The target was UreE, a urease accessory protein from Helicobacter bizzozeronii. The site combined a strand near its C-terminus with a patch of helix, loop and strand nearer its N-terminus.

Target sequence: MLAESVLGNLKEGGSSKELDFIDLEWFDAQKRMGRFTSQKGAELVLKLKNPPKMGLCDGDILFEDATSLIAINIIPTPTLHVYADSTAQVARLCYEVGNRHASLYYGDSPLSFKTPFERPLQVLFDKLALRYEVLKSKLDASQRISVSAPHADPLQEGSAPLKFKSALDLQIVIKK

Starting design, a 63-residue minibinder: DEIYIIVKPGTPAWDVIDKLNDYLMENPDDTIFLLRNGKVLKVTPDTLLDLSYMELKRRIDAL

Co-folded model of the target and the binder:
């Protein structure tokens, strides 16, 4: 079956239809294309023409017919939950995590944040004397902290490269 | 027949992956090659369909 859009979310209303789920890792929530097998063995191809801005969220519905739904289940993963006591600590924490290009999410309480577990981030939080704990958690795209457009570009398009002048730079070659 | 793009130094692999997805959604017959340090990674729509983003990131970082 083919899913070209998100149809809704399970949290927005109840359904009497039979539920099926695609188990999805948090790092795949940004995928626009994917081949998935549901928990009940349904084969689904994802090709999102208008992807959700923040990514696929837990409970997002990808397929619905008269009797059944297929929705996203975000797989819980080891997660650093970090807690700040002041806006100054929030600023420092967010700056340091952003400087490392690590994924960051709003936490479940005020002045708290979540990030997928990585030992260098744990070391960072120790250095900053921040309270944190490691719990298996769903990193839901609705809580993802996204950086706006000035961060994201540029991929600079060229008409022709000058023969690997900067071989240390990553180059993209597109063959039509 | 070939388009060459130089990625700004320091661009995170996640941002590269997002651009690859955007392009290949609109151009499903095209093939992309990522090049650095004499190493090559081929990316097609099947690559994006079949690989997790974590594995694709790992391959990009290894270039």
């Amino acid at each position: 079956m083919l899913a070209e859009s998100v149809l809704g979310n399970l949290k927005e209303g109840g359904s009497s239809k039979e539920l099926d789920f695609i188990d999805l890792e948090w790092f795949d929530a940004q995928k626009r294309m994917g081949r998935f097998t549901s928990q009940k063995g349904a084969e689904l191809v994802l090709k999102l023409k208008n992807p959700p801005k923040m990514g696929l969220c837990d409970g997002d519905i990808l397929f619905e017919d008269a009797t059944s739904l297929i929705a996203i289940n975000i797989i819980p993963t080891p997660t650093l939950h970090v807690y700040a006591d002041s806006t100054a600590q929030v600023a420092r924490l967010c700056y340091e995590v952003g400087n490392r290009h690590a994924s960051l999410y709003y936490g479940d309480s005020p002045l708290s944040f979540k990030t997928p577990f990585e030992r260098p981030l744990q070391v960072l939080f120790d250095k900053l004397a921040l309270r944190y704990e490691v719990l298996k958690s769903k990193l839901d795209a609705s809580q993802r902290i996204s950086v706006s457009a000035p961060h994201a570009d540029p991929l600079q398009e060229g008409s022709a490269p000058l023969k690997f002048k900067s071989a240390l730079d990553l180059q993209i070659v597109i063959k039509k | 027949d070939e388009i060459y793009i130089i990625v700004k130094p320091g661009t995170p692999a996640w941002d590269v992956i997002d651009k690859l997805n955007d392009y290949l959604m609109e151009n499903p017959d095209d093939t992309i090659f990522l090049l650095r340090n004499g190493k090559v990674l081929k990316v097609t729509p099947d690559t994006l369909l079949d690989l997790s983003y974590m594995e694709l990131k790992r391959r990009i970082d290894a270039l």

All structures and binding outcomes here were predicted by a model, and none was measured. Each candidate was compared with its parent, the best design up to that point. Replacements are always in the binder, and target residues are labelled as such.

Candidate 1 combined Ile5 to Tyr, Val7 to Met, Asp22 to Trp and Leu51 to Asp. Ile5, Val7 and Leu51 had hydrogen-bonded through their backbones to target Ile172, Leu170 and Lys31, respectively, while Asp22 formed a salt bridge with target Arg32. It ranked about level with the parent, which stayed. All three backbone bonds survived, Tyr5 reached the target's Leu155 to Glu157 stretch, and Trp22 lay against target Arg32. The added packing may have offset the lost bridge.

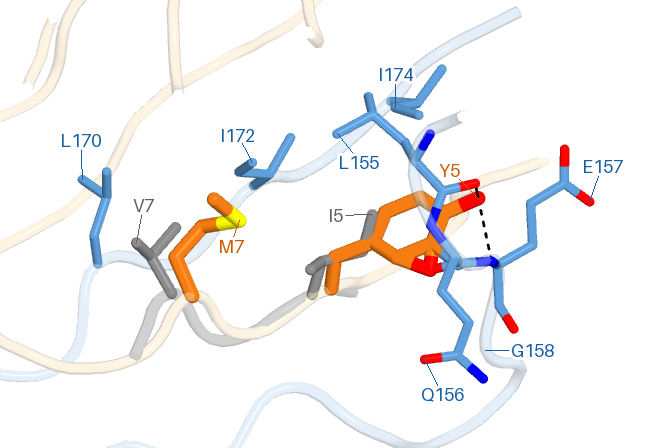
Ile5 to Tyr and Val7 to Met, with old side chains gray, new ones orange, and target residues including Leu155, Leu170 and Ile172 blue. In every panel, a dashed line is a polar contact in that particular model; the description keeps to bonds found in a majority of the models.

Candidate 2 carried Tyr4 to Val, Lys8 to Val, Thr31 to Leu and Asn37 to Gln. Tyr4, in the first strand, had rested on target Ala160, Pro161 and Val173. Thr31 and Asn37 had made backbone bonds to the target, and Lys8 had no steady partner. The model rated this one less likely to bind. The binder shifted, with both valines making backbone bonds and positions 31 and 37 disengaged. Losing the aromatic packing may have contributed.

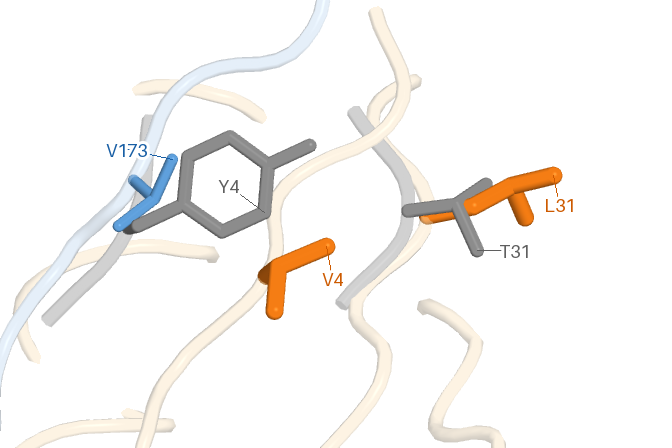
Tyr4 to Val and Thr31 to Leu with target Val173, the old binder overlaid on the new pose.

Candidate 3 changed only Leu35 to His, in the second strand, where leucine had touched target Val173 and paired with the backbone of target Gln171. It ranked lower. Histidine kept both contacts and added target Leu162 and Phe164, so perhaps a polar ring was poorly suited to such oily surroundings.

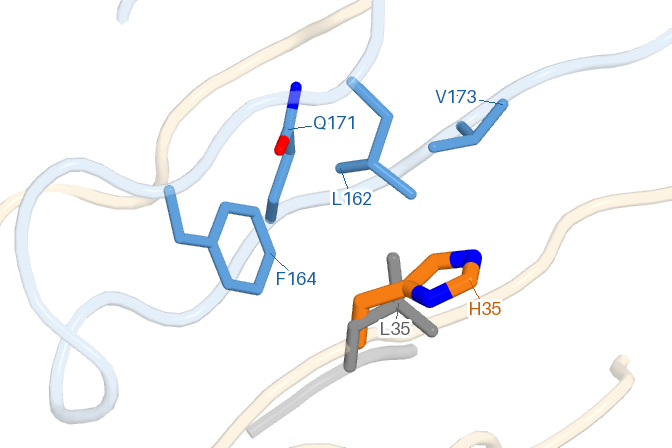
Leu35 to His among target Leu162, Phe164, Gln171 and Val173.

Candidate 4 paired Leu35 to Thr with Asn37 to Met, at positions backbone-bonded to target Gln171 and Ala167. It ranked slightly higher and became the parent. Neither new residue held a steady contact. Instead the binder shifted, pairing Glu2 with the backbone of target Lys175 and setting Ile5 against target Leu170. The benefit may have come from this reseating of the first strand.

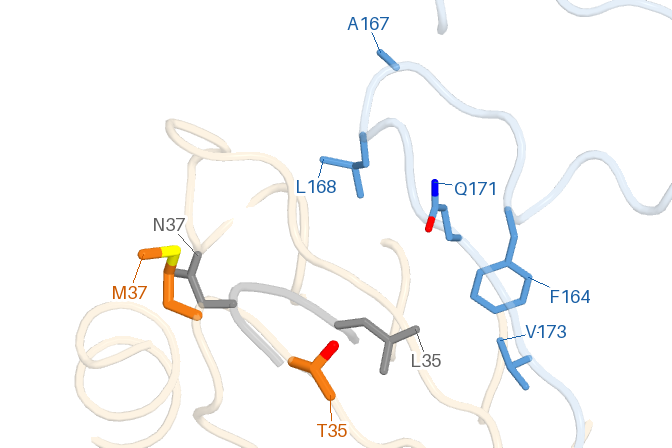
Leu35 to Thr and Asn37 to Met with target Ala167, Gln171 and Val173.

Candidate 5 introduced Glu2 to Gln, Tyr4 to Thr, Met25 to Gln and Ser52 to Arg. Glu2 and Tyr4 had paired with the target's C-terminal strand, Met25 had nestled against target Arg32, Met33, Leu48 and Lys49, and Ser52 only grazed the surface. Predicted binding became far less likely. The model could not place the binder confidently, leaving no reliable contacts to explain why.

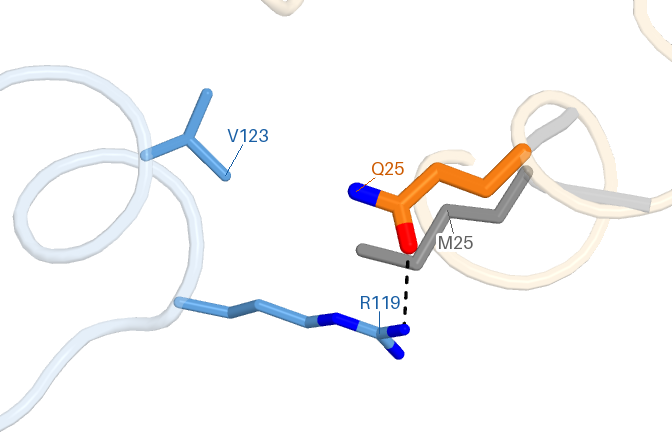
Met25 to Gln with target Arg119 and Val123, the old binder overlaid on the new pose.

Candidate 6 had Ile6 to Tyr, Lys8 to Arg, Asp46 to Glu and Leu51 to Asp. The old residues had contacted target Gln171, Asp169, Arg35 and Lys31, respectively. This set ranked far lower. In a shifted pose, Tyr6 met target Leu170, Arg8 met target Leu168 and Asp169, and Glu46 made no salt bridge. Disturbing both parts of the site at once could have been the cost.

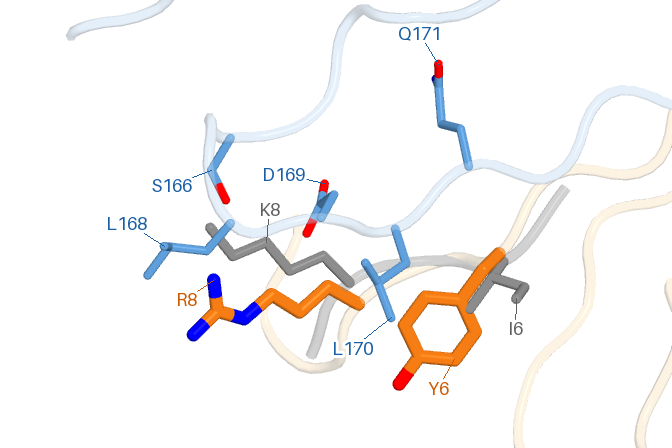
Lys8 to Arg and Ile6 to Tyr with target Leu168, Asp169, Leu170 and Gln171.

Candidate 7 tested Ile3 to Trp alone, replacing a first-strand side chain that leaned on target Ile172. By the model, it was less likely to bind. Trp3 touched target Ser159 and bonded to the backbone of target Ile174, while the contacts gained in candidate 4 at Glu2 and Ile5 disappeared. The large ring probably favored a different strand alignment.

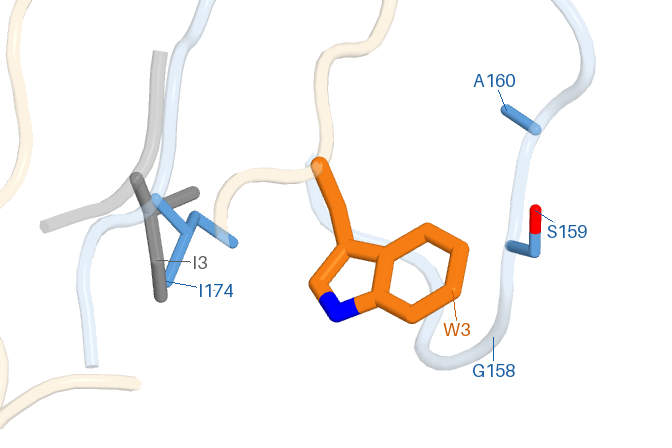
Ile3 to Trp with target Ser159 and Ile174, the old binder overlaid on the new pose.

Candidate 8 joined Ile3 to Trp with Ile6 to Leu, Leu48 to Ile and Leu49 to Trp. The isoleucines had touched target Ile172 and Gln171. In the second helix, both leucines had covered target Met33, with Leu49 extending over target Gly34 and Arg35. It ranked far below the parent, with no dependable placement. Tryptophan may have been too bulky at 49, though that replacement was never isolated.

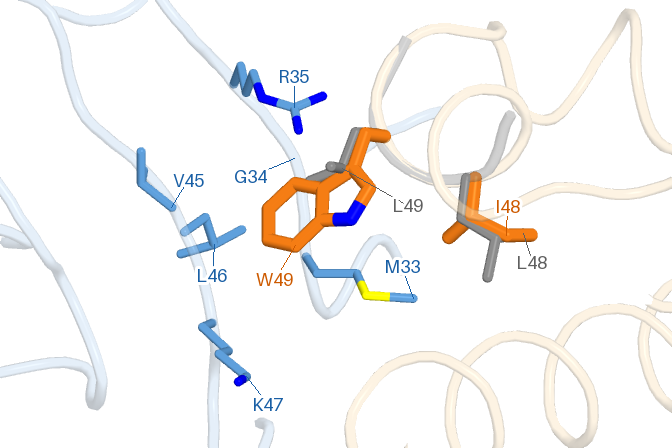
Leu49 to Trp and Leu48 to Ile with target Met33, Gly34 and Arg35.

Candidate 9 tried Ile3 to Tyr and Glu26 to Tyr. Ile3 had sat against target Ile172, whereas Glu26 only brushed target Lys49. The pair ranked lower. Tyr26 remained peripheral, but Tyr3 reached target Ser159 and Lys176 as the pose shifted. The resemblance to Trp3 suggested that aromatics here pulled the strand out of its alignment.

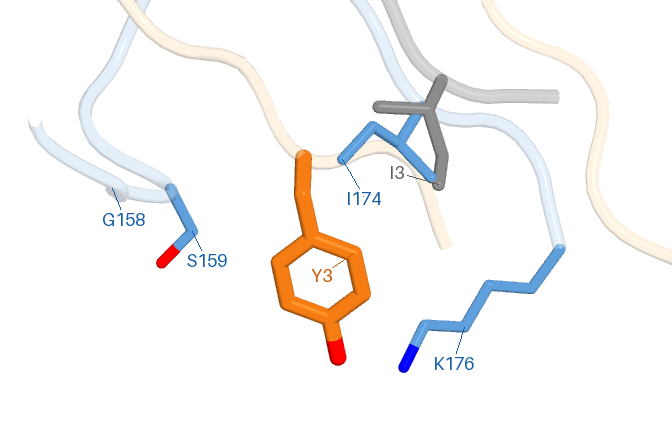
Ile3 to Tyr with target Ser159, Ile174 and Lys176, the old binder overlaid on the new pose.

Candidate 10 was Leu51 to Thr, in the loop between the second and third helices, whose backbone had bonded to target Lys31. The model judged it far less likely to bind and found no convincing pose. A backbone contact did not explain such sensitivity to the side chain.

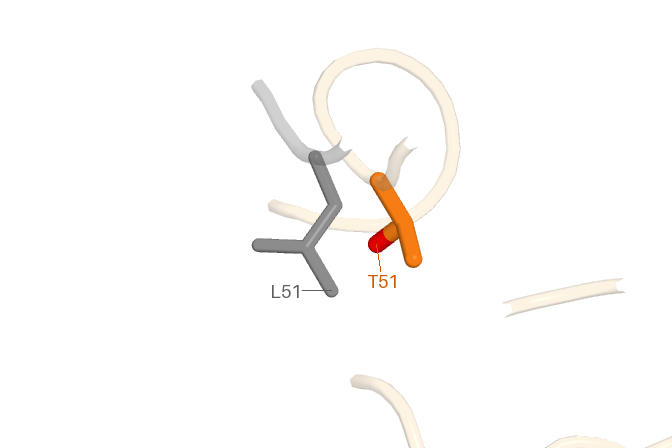
Close-up of Leu51 to Thr.

Candidate 11 changed Asp18 to Tyr in the first helix, where aspartate had formed a salt bridge with target Arg32. The ranking was essentially unchanged, and the parent was kept. The pose moved, and Tyr18 lay on target Gln30 and hydrogen-bonded to target Arg144, plausibly an even trade.

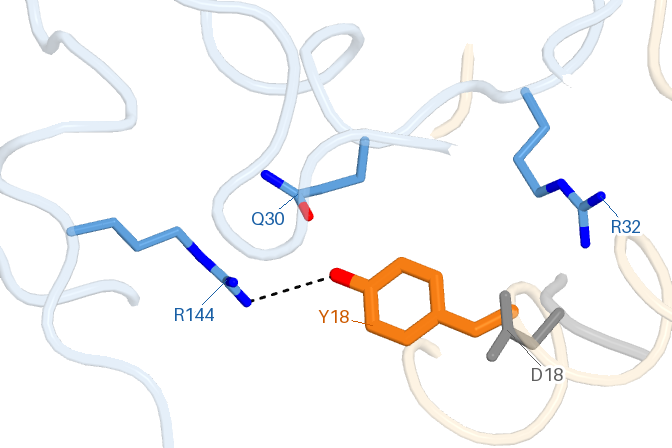
Asp18 to Tyr with target Gln30, Arg32 and Arg144.

Candidate 12 changed Asp22 to Glu, one helical turn along and also salt-bridged to target Arg32. It ranked lower. The binder shifted, and Glu22 touched target Ala167 instead. Keeping the charge was evidently not enough to keep the bridge, possibly because of the extra length.

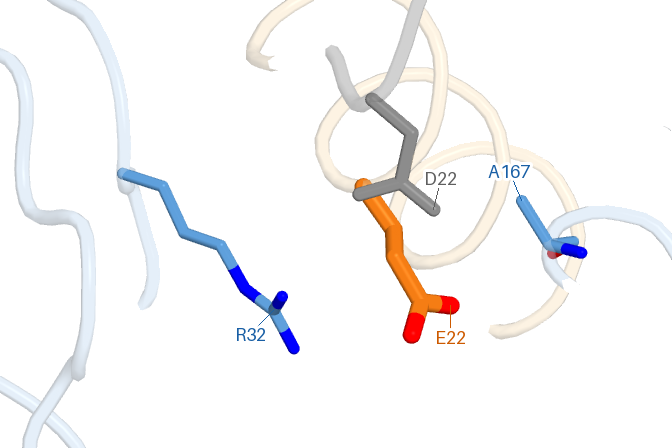
Asp22 to Glu with target Arg32 and Ala167.

Candidate 13 changed Asp1 to Gly at the tip of the first strand, where aspartate had rested on target Ile174. It was far more likely to bind, by the model, and became the parent. Gly1 had no steady partner, so new contacts there did not explain the gain. Removing a carboxylate from beside a hydrophobic side chain may have spared the cost of stripping away its water.

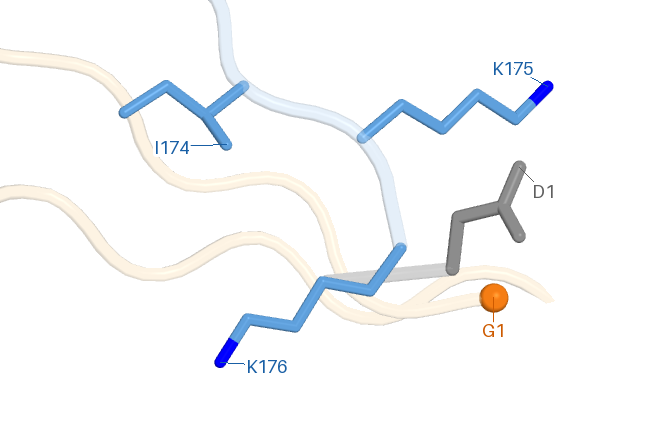
Asp1 to Gly with target Ile174, Lys175 and Lys176.

Candidate 14 combined Trp14 to Gln, Asn21 to Tyr, Met25 to Leu and Leu49 to Ile. Trp14 had touched target Pro150, Asn21 and Met25 had met target Arg32, and Leu49 had paired with the backbone of target Arg35. It ranked below the new parent. Tyr21 spread over target Lys31, Arg32 and Met33, but Gln14 made little contact, Leu25 no longer reached target Arg32, and Ile49 lacked the backbone bond. Those losses probably outweighed the gain.

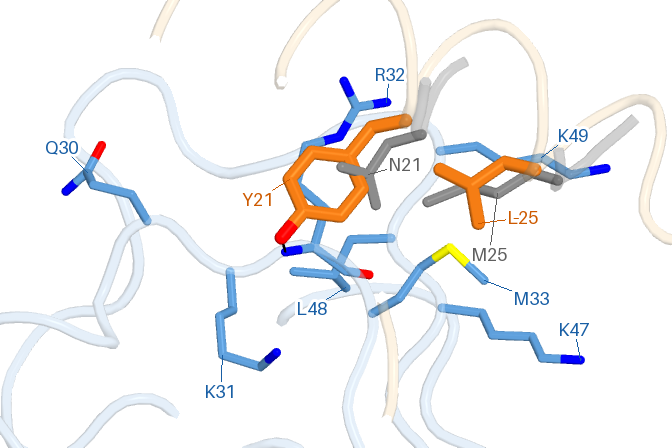
Met25 to Leu and Asn21 to Tyr with target Lys31, Arg32, Met33 and Lys47.

Candidate 15 paired Ile3 to Trp with Asp50 to Glu. In this parent Ile3 only skimmed target Val173 and Ile174, and Asp50 bridged to target Arg35. Binding was predicted to be less likely. Glu50 kept the bridge, while Trp3 packed broadly, including on target Leu155 and Ile174. The pose shifted and Ile6 lost its backbone bond to target Gln171, again suggesting that alignment mattered more than added surface.

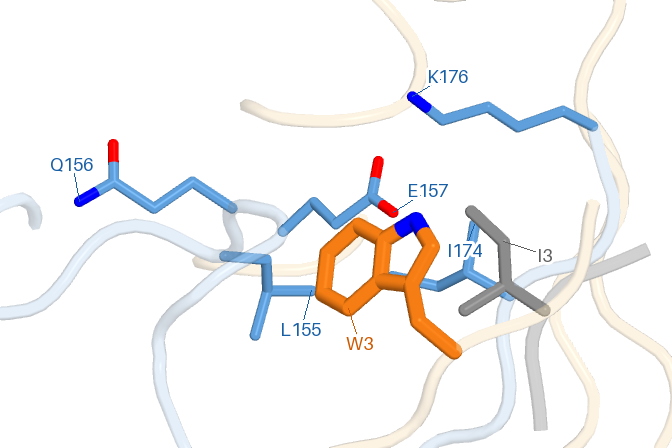
Ile3 to Trp with target Leu155, Ile174 and Lys176, the old binder overlaid on the new pose.

Candidate 16 carried Lys19 to Phe, Asp46 to Glu, Leu51 to Thr and Tyr53 to Phe. Lys19 had touched target Phe164, Asp46 had bridged to target Arg35, Leu51 had bonded to target Lys31, and Tyr53 had lain on target Gln30 and Lys31. It ranked slightly higher, and all four were carried forward. Phe19 settled on target Leu168, a hydrophobic match that may have helped, while the other three preserved their contacts. Thr51 had ranked far lower alone, so its effect apparently depended on the surrounding sequence.

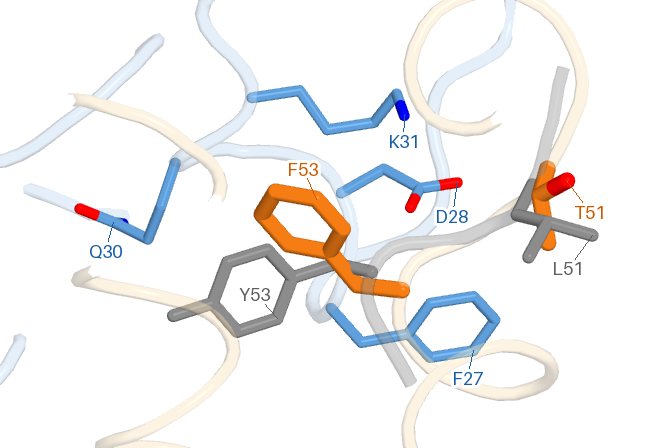
Tyr53 to Phe and Leu51 to Thr with target Phe27, Asp28, Gln30 and Lys31.

Candidate 17 introduced Pro12 to Thr, Met25 to Arg, Thr31 to Glu and Leu48 to Val. Pro12 had touched target His101, Met25 and Leu48 had shared target Met33, and Thr31 had no stable contact. It ranked far lower. Thr12 and Val48 retained their partners, but Arg25 brought a positive charge close to target Arg32. Repulsion was the likeliest cause, although four simultaneous replacements left that unproven.

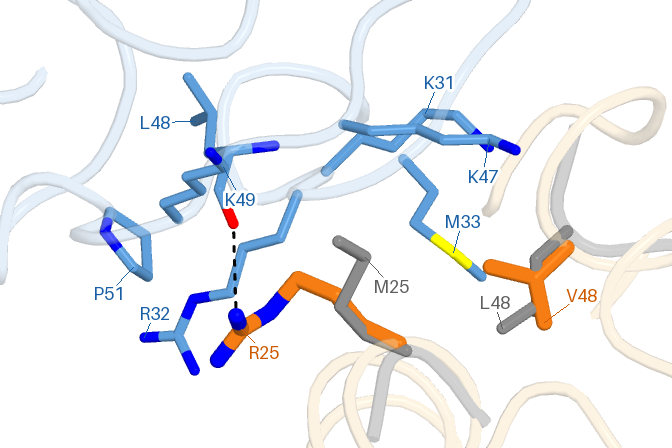
Met25 to Arg and Leu48 to Val with target Arg32, Met33, Lys47 and Lys49.

Candidate 18 changed Tyr4 to Glu. The tyrosine had paired with the backbone of target Val173 and lain along target Lys175. The model found it about as likely to bind, so the parent remained. Glu4 kept both contacts and added a salt bridge to that lysine, perhaps balanced by losses elsewhere, including the bridge from Glu46 to target Arg35.

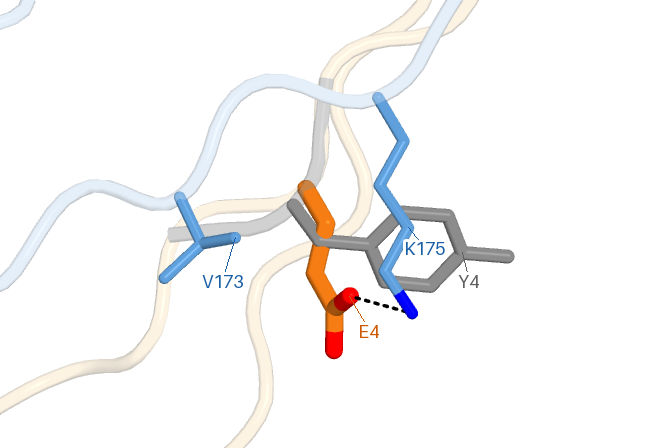
Tyr4 to Glu with target Val173 and Lys175.

Candidate 19 combined Glu2 to Gln, Asp22 to Pro, Tyr23 to Arg and Glu46 to Tyr. Glu2 had paired with the backbone of target Lys175, Asp22 and Glu46 had bridged to target Arg32 and Arg35, and Tyr23 had no regular partner. It ranked far lower. Arg23 gained a bridge to target Asp153, but both old bridges vanished and Gln2 moved on to target Lys176. Losing those acids probably hurt, and proline may also have strained the first helix.

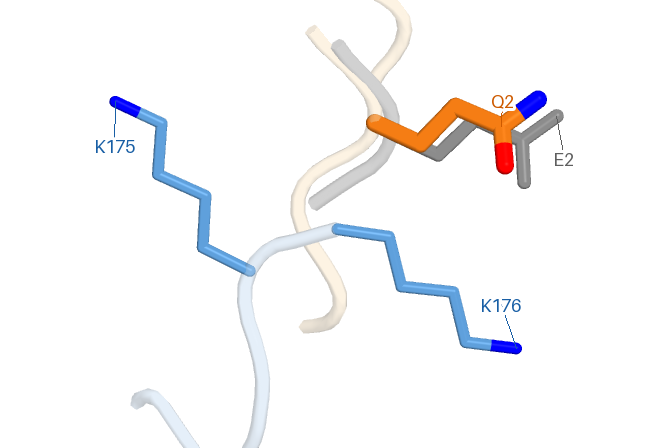
Glu2 to Gln with target Lys175 and Lys176.

The best design overall was candidate 16, which ranked far higher than the start and had a confidently predicted interface. It carried Asp1 to Gly, Lys19 to Phe, Leu35 to Thr, Asn37 to Met, Asp46 to Glu, Leu51 to Thr and Tyr53 to Phe.

Final sequence: GEIYIIVKPGTPAWDVIDFLNDYLMENPDDTIFLTRMGKVLKVTPETLLDTSFMELKRRIDAL

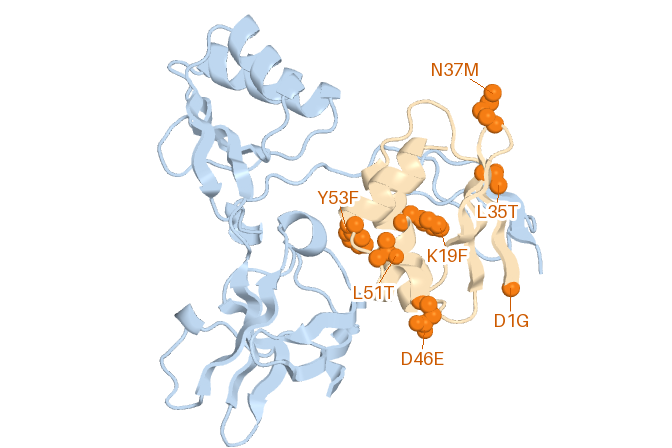
The final complex, with the target pale blue, the binder pale orange, and side chains that differ from the start as orange spheres.

Along the target's C-terminal strand, the predictions favored backbone pairing from binder positions 2, 4 and 6 to target Lys175, Val173 and Gln171, supported by aliphatic Ile5 and Val7 on target Leu170. Glycine in place of aspartate at position 1 gave the clearest single gain. Position 4 accepted tyrosine or glutamate, whereas every candidate with an aromatic at position 3 ranked lower.

At the basic patch, the predictions favored hydrophobic packing flanked by acids. Binder Met25, Leu48 and Leu49 surrounded target Met33, Asp22 and Glu26 faced target Arg32, and Glu46 and Asp50 faced target Arg35. Beside them, Phe53 covered target Gln30 and Lys31, and Met54 covered target Trp26 and Phe27. Lengthening Asp22 to glutamate was disfavored on its own. A positive charge at 25, extra bulk at 49 and proline in the first helix also looked worth avoiding, though that evidence came only from combined replacements.